# Side-chain replacements in a minibinder against a Paenibacillus DUF1934 protein

The target is a DUF1934 domain-containing protein from Paenibacillus.

Target sequence: MQDGQENVLSTTGEAIIRGAQLFIRYEEREQGPQGEAQSVRTTLKIADHELKLIRHGAIESEQTFQAGRRLPGFYRSPYMQFNLSTDTRKLDIIRKGRSLQVSWEYGLYVYEELSGQFALSLHIQEEPTC

Starting binder: MPERPAVPIDAEVRRRDGELARERFERALEAAVEEQRRAGRRPTRAEIERELRRILRYNAEKV

Predicted structure:
């Protein structure tokens, strides 16, 4: 069963630690439906057994991931809103010194229809300060 | 409990998406059309398709 392609993206952002939770914030650029330049601010909230992916800006969205769970979310643009849910098969979080590796796999439902399957790994490394 | 200031980071995302079968995409589009209509909205099918494809792009190409 051969599906999809592997893509690698690199970016910079900020990390904030609040208690036992790690918040990763970054900004992404995107083209809107008519080709216009738009930006979306993304917050990835990392806890012991949960990821929450939150977007603000040109779109608003929220997706929550816990291994073995199908959890509700949403997508909202200025034009319309969709109910989403994410059925997470795997979520692994490995901290190693000043770096973090997060891997997760999930199916995305729009309303009740499976609309895509995805696998991601995220490697986060703190920039050195002098 | 004091908050620490934000620290700059580098992130690398490796992403693999599964190919969405055309039939599943069309079913998702049909469901979205029906749900927008139930909510009292009247977007065209083409507008709904563009937004659905945008959702999929965010999951395939973005974190």

All structures and outcomes here are computed predictions about the interface, not measurements.

## 1. A6→L and R57→K

Consider A6→L with R57→K. Relative to the incumbent, for now the starting binder, predicted affinity is essentially unchanged. On the binder's strand, leucine touches the same target residues as alanine, E14 and I16. In the second helix, lysine fails to keep arginine's salt bridge to target E30. The extra bulk finds no new partner and the bridge looks dispensable, so the incumbent stays.

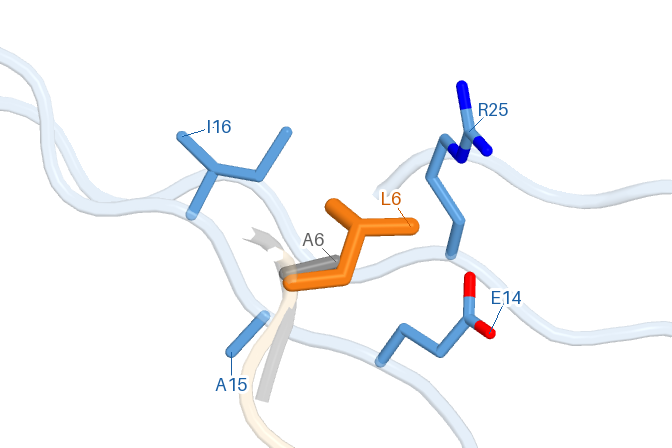
A6→L near target E14, A15 and I16, with the old side chain gray, the new one orange and target residues blue. Only one of the repeated predictions is pictured each time, with dashes for its possible hydrogen bonds; the text goes by what most predictions agree on, which may be fewer bonds.

## 2. E12→V and R15→E

For E12→V with R15→E, the predicted effect on binding is favorable. The binder's strand, which pairs with target strands on both sides, slides by two residues. Position 12 moves its backbone hydrogen bond from target H123 to S121, and its side contact from V8 to E6. Position 15 switches its backbone partner from target N7 to Q5, and leaves L120 for F118.

Valine favors strands and removes a negative charge from a spot now beside target E6, which may suit the new register. Neither replacement can take sole credit. This mutant becomes the incumbent.

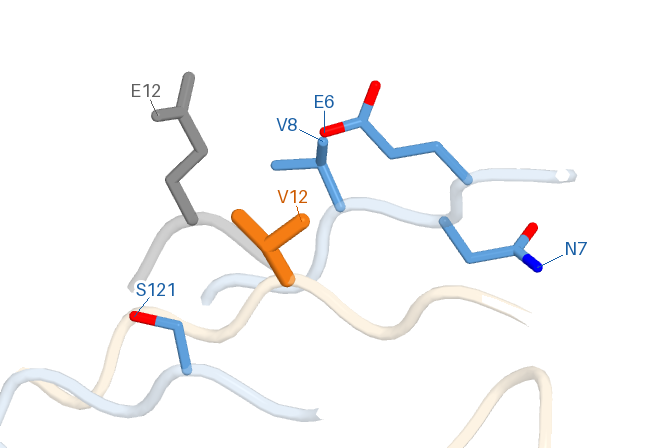
E12→V near target E6, V8 and S121, with the old binder laid onto the new pose.

## 3. I9→L

In the I9→L mutant, the modelled bond with the target is about as strong as in the incumbent. Leucine keeps this strand position's backbone bond to target T11 and its contacts with I24, Y26 and L122, and also reaches T12 and I124. This largely hydrophobic patch seems content with either isomer. We keep isoleucine.

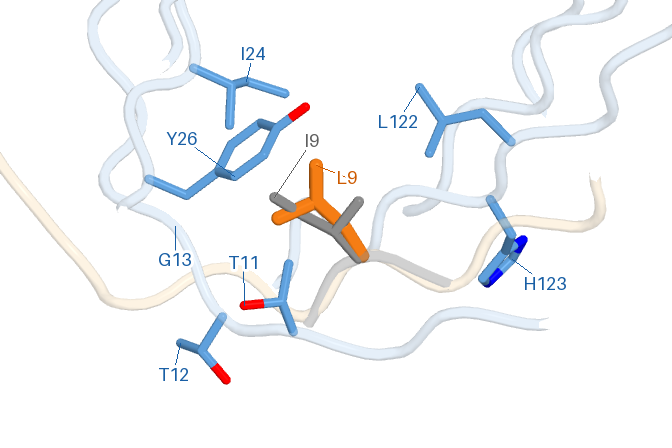
I9→L among target T11, I24, Y26 and L122.

## 4. M1→L and L20→R

So here's the deal with M1→L plus L20→R: the mutant is predicted to bind about the same. Neither the binder's N-terminus nor position 20 in its first helix holds a lasting target contact, before or after. That probably explains why even a new charge makes little difference. Neither replacement is kept.

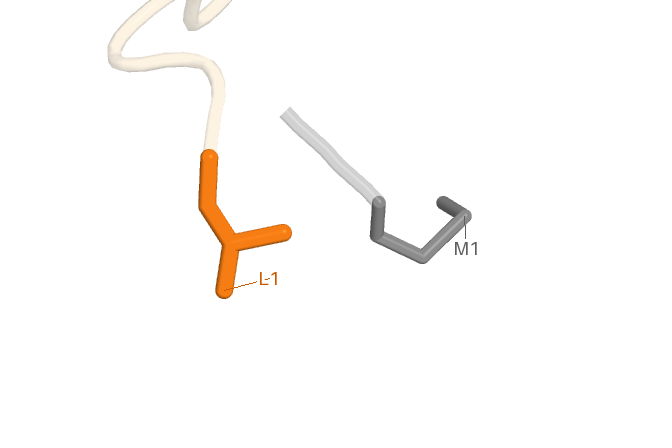
M1→L, with the old binder laid onto the new pose and no target residue close enough to draw.

## 5. V7→L and A32→L

Predicted affinity for V7→L with A32→L stays about the same. Binder L7 retains the strand's backbone bond to target G13 and adds contact with E126. In the first helix, L32 adds target V110 to alanine's partners, F82 and Y111. Meanwhile, binder R4 and D17 lose contacts. The larger side chains fit without a net benefit, and the incumbent stands.

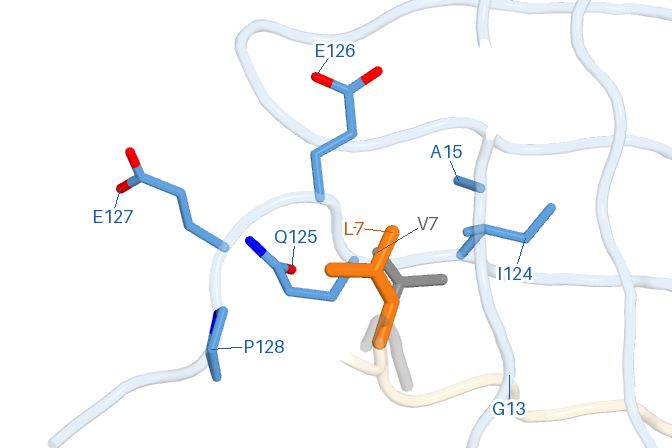
V7→L near target G13, A15 and E126.

## 6. D17→S and L56→D

Following D17→S and L56→D, computed affinity decreases sharply against the incumbent. In the loop after the binder's strand, D17 touched target G116 and hydrogen-bonded to the Q117 backbone. Serine instead pairs with Q5 and touches F118. In the second helix, position 56 moves from target S115 to F118.

The pose shifts too, with binder V7 returning to its original partner, target A15. Losing the newer register could be costly, as could placing a carboxylate against an aromatic ring, but the two replacements cannot be separated. Both are dropped.

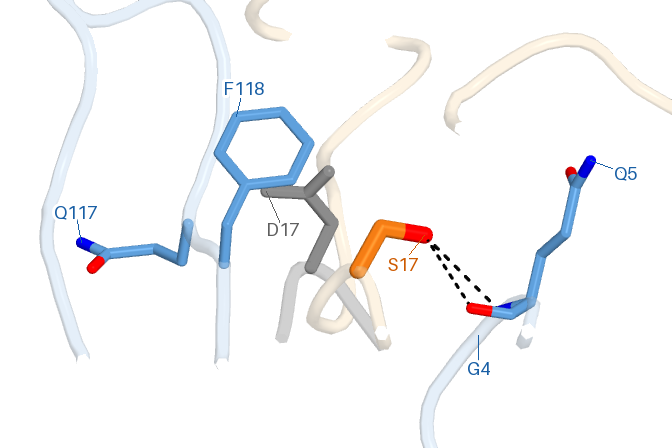
D17→S near target Q5, Q117 and F118, with the old binder laid onto the new pose.

## 7. R4→H and I9→L

Consider R4→H together with I9→L. Predicted affinity is neither raised nor lowered appreciably. Histidine in the binder's N-terminal loop still lies against target E14 and I16, but gives up arginine's salt bridge to E14. L9 occupies the same hydrophobic patch as before. Since I9→L alone was neutral, this bridge probably contributes little. The incumbent stays.

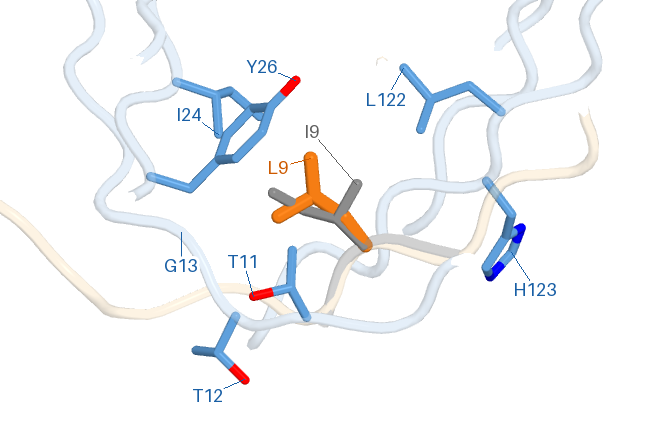
I9→L beside target T12, I24, Y26 and L122.

## 8. D17→E and E61→Q

The predicted effect of D17→E with E61→Q is unfavorable. Binder E17 still hydrogen-bonds to target Q117, but loses aspartate's bond to that residue's backbone and its contact with G116. Position 61, ending the second helix, only grazes target N7 either way. The extra methylene may fit the loop poorly, although E61→Q could share the blame. Neither is carried forward.

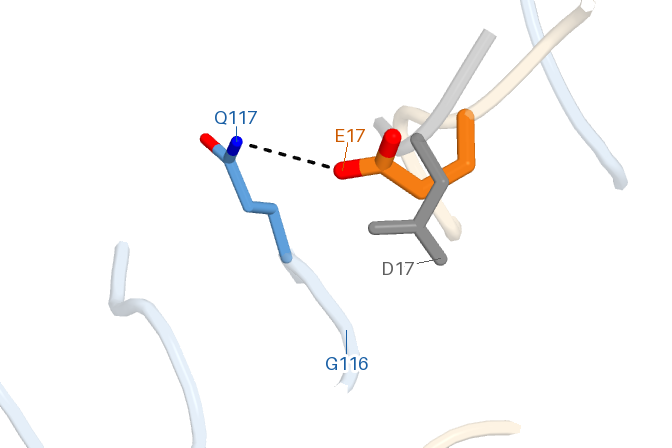
D17→E beside target G116 and Q117.

## 9. R16→L and E35→A

With R16→L and E35→A, the modelled bond is about as strong as the incumbent's. Just past the binder's strand, leucine gives up a salt bridge to target E105, keeps the backbone bond to Q117 and adds contact with F118. Hydrophobic contact may offset the lost charge pair. In the first helix, A35 touches target Y111 just as glutamate did. The incumbent remains.

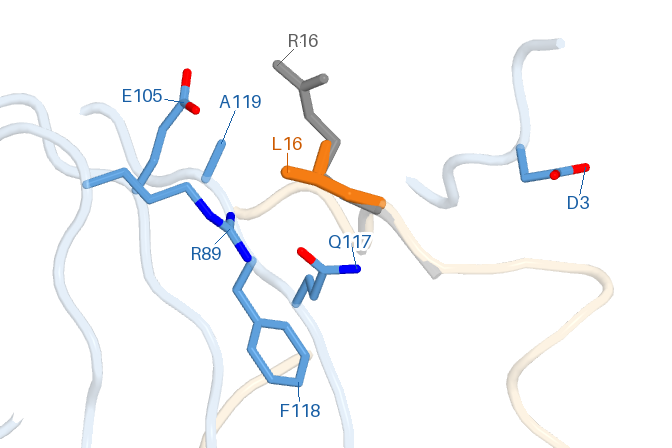
R16→L near target E105, Q117, F118 and A119.

## 10. P8→R and R16→L

Here's the deal with P8→R plus R16→L: this mutant is predicted to bind better. Binder R8 keeps the backbone bond to target Q125, while its side contact moves to E127. L16 again trades target E105 for F118. Binder P5 also gains a backbone bond to target A15, extending the pairing.

Removing proline frees a backbone NH and may regularize the strand, and arginine suits an acidic neighbor. The previous mutant makes P8→R the likelier contributor, though it is not tested alone. Both replacements enter the new incumbent.

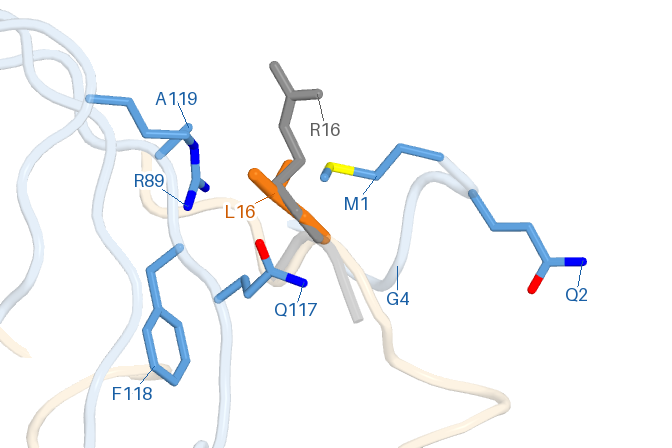
R16→L near target Q117, F118 and A119.

## 11. V7→D and E15→R

Predicted affinity for V7→D with E15→R holds roughly level. Binder D7 loses valine's contacts with target I24 and I124, but hydrogen-bonds to the backbones of A15 and E127. R15 stays against target F118 and adds bonds to the backbones of G4 and S115. Polar gains may balance hydrophobic losses. The register also survives with arginine restored, so it does not strictly need binder E15. We keep the incumbent.

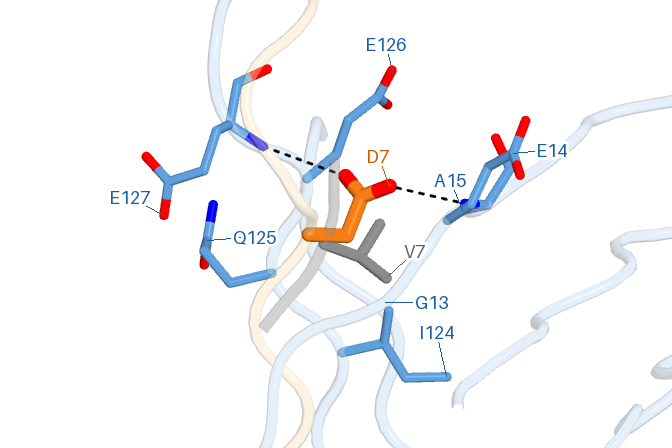
V7→D near target G13, A15, I124 and E127.

## 12. P2→A

Following P2→A, computed affinity is maintained relative to the incumbent. Proline near the binder's N-terminus touches target T129, whereas alanine has no stable partner. This contact between chain ends appears to matter little. Proline stays.

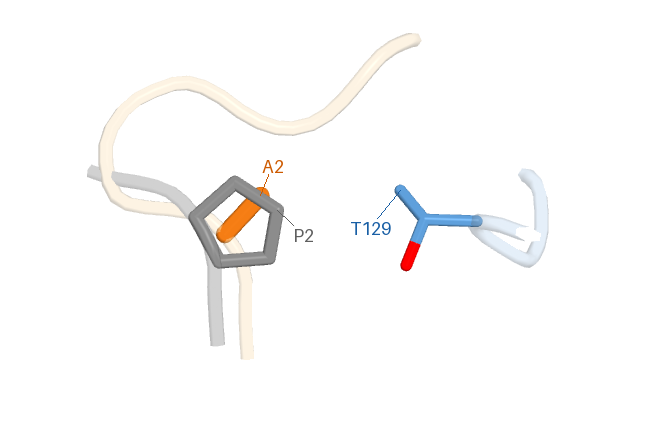
P2→A near target T129.

## 13. M1→A and R57→Q

Consider M1→A with R57→Q. Predicted affinity is about equal to the incumbent's. Binder position 1 remains free of the target, and glutamine at 57 loses the salt bridge to target E30. As with lysine earlier, there is no clear penalty, perhaps because water competes well for such charges. Neither replacement is kept.

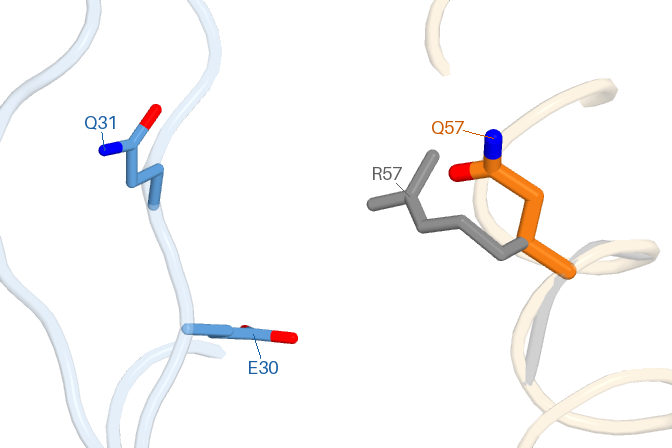
R57→Q near target E30 and Q31.

## 14. G18→P

For G18→P, the predicted effect is favorable. At the start of the binder's first helix, glycine only brushes target G4, while proline rests against Q5. Proline suits a helix's first turn and may stiffen the junction with the strand. The gain comes despite the loss of binder D17's hydrogen bond to target Q117 and binder R27's salt bridge to target E113. This single replacement gives us a new incumbent.

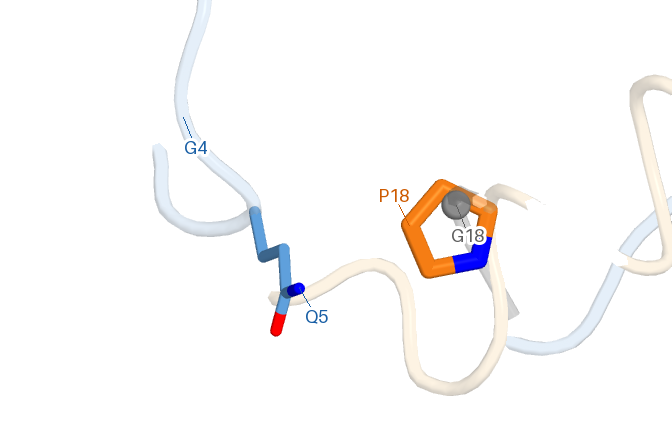
G18→P beside target G4 and Q5.

## 15. A6→R

In the A6→R mutant, the modelled bond is about as strong as in the incumbent. Arginine preserves the strand's backbone bond to target E127 and adds hydrogen bonds to T12 and the G13 backbone. The cost of immobilizing a long side chain may cancel their value. Alanine stays.

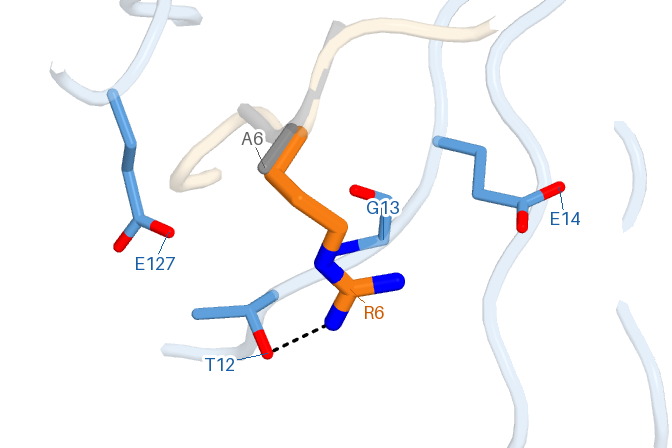
A6→R near target T12, G13 and E127.

## 16. I9→V and L56→Y

The deal with I9→V plus L56→Y is that predicted binding is about the same. The shorter binder V9 keeps target L122 and I124 but no longer reaches I24 or Y26. Binder Y56 moves from target S115 to F118, where aromatic contact might compensate. Aspartate also met F118 in a much poorer mutant, so the character of that side chain may matter. The incumbent holds.

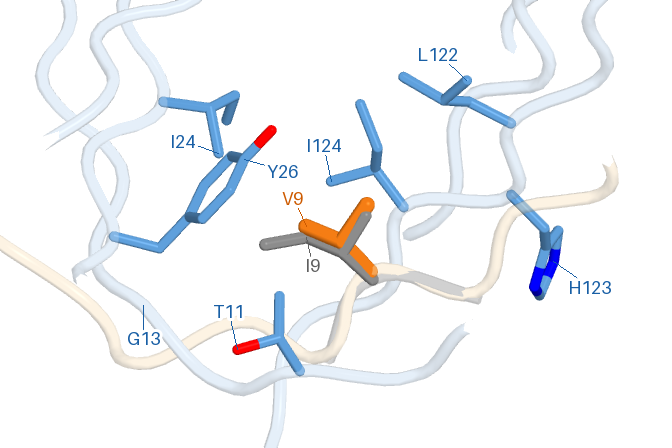
I9→V among target I24, Y26, L122 and I124.

## 17. E51→V and Y58→E

Predicted affinity for E51→V with Y58→E stays about the same. Both sit in the binder's second helix. V51 loses hydrogen bonds to target Y75 and S77 but still touches Y75, M80 and F82. E58 gives up tyrosine's contacts with target V40, R55 and I59, and sits near the like-charged E30. Binder E58 and R54 both gain hydrogen bonds to target Y75, though these contacts do not fully explain the tolerance. Neither replacement is kept.

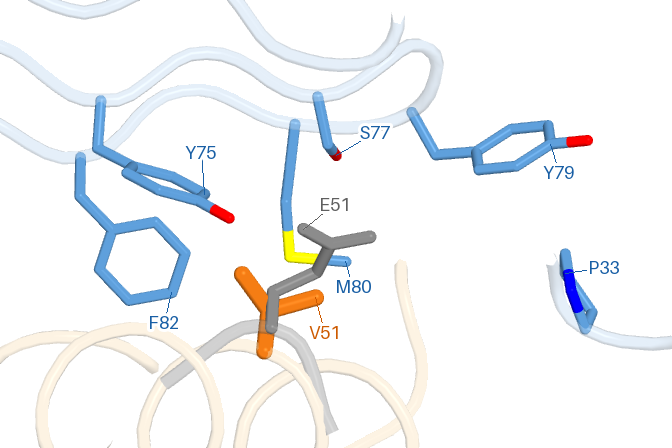
E51→V near target Y75, S77, M80 and F82.

## What this target wants

The best design is mutant 14, carrying P8→R, E12→V, R15→E, R16→L and G18→P. It is predicted to bind far better than the start, with a confidently modelled interface.

Final binder: MPERPAVRIDAVVRELDPELARERFERALEAAVEEQRRAGRRPTRAEIERELRRILRYNAEKV

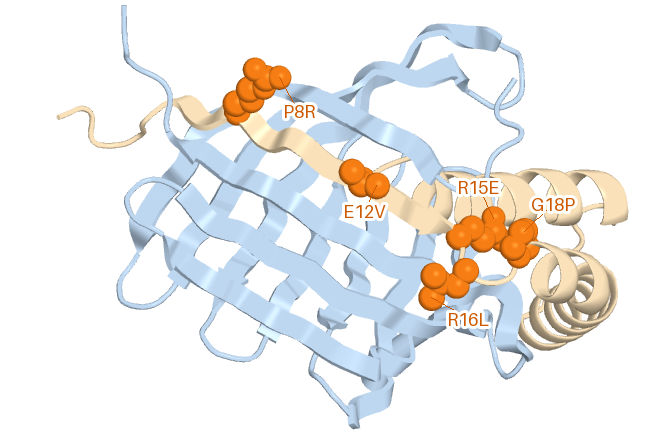
The whole final complex, with the target pale blue, the binder pale orange and side chains that differ from the start as orange spheres.

The predictions favor a binder strand, roughly positions 5–16, paired through its backbone with target Q5–A15 on one side and Q117–E127 on the other, in the shifted register. Every improvement involves this strand or the junction after it. The favored combination has arginine at 8, valine at 12, leucine at 16 and proline at 18, with an aliphatic residue at 9 facing target L122 and I124.

The helices supply a second surface. Binder I48, L52 and I55 cover target M80, V110, F82 and L84, while binder Q36 and N59 hydrogen-bond to target Y111 and to Q63 and Y106, respectively. These positions were never varied, so the case for keeping their chemistry rests on modelled contacts alone.

The predictions favor keeping aspartate at binder 17 and leucine or tyrosine at 56, and avoiding a carboxylate at 56, though that evidence comes from double mutants. They show little reward for extra bulk at binder 6, 7 or 32, and little dependence on the salt bridges from binder 4 and 57.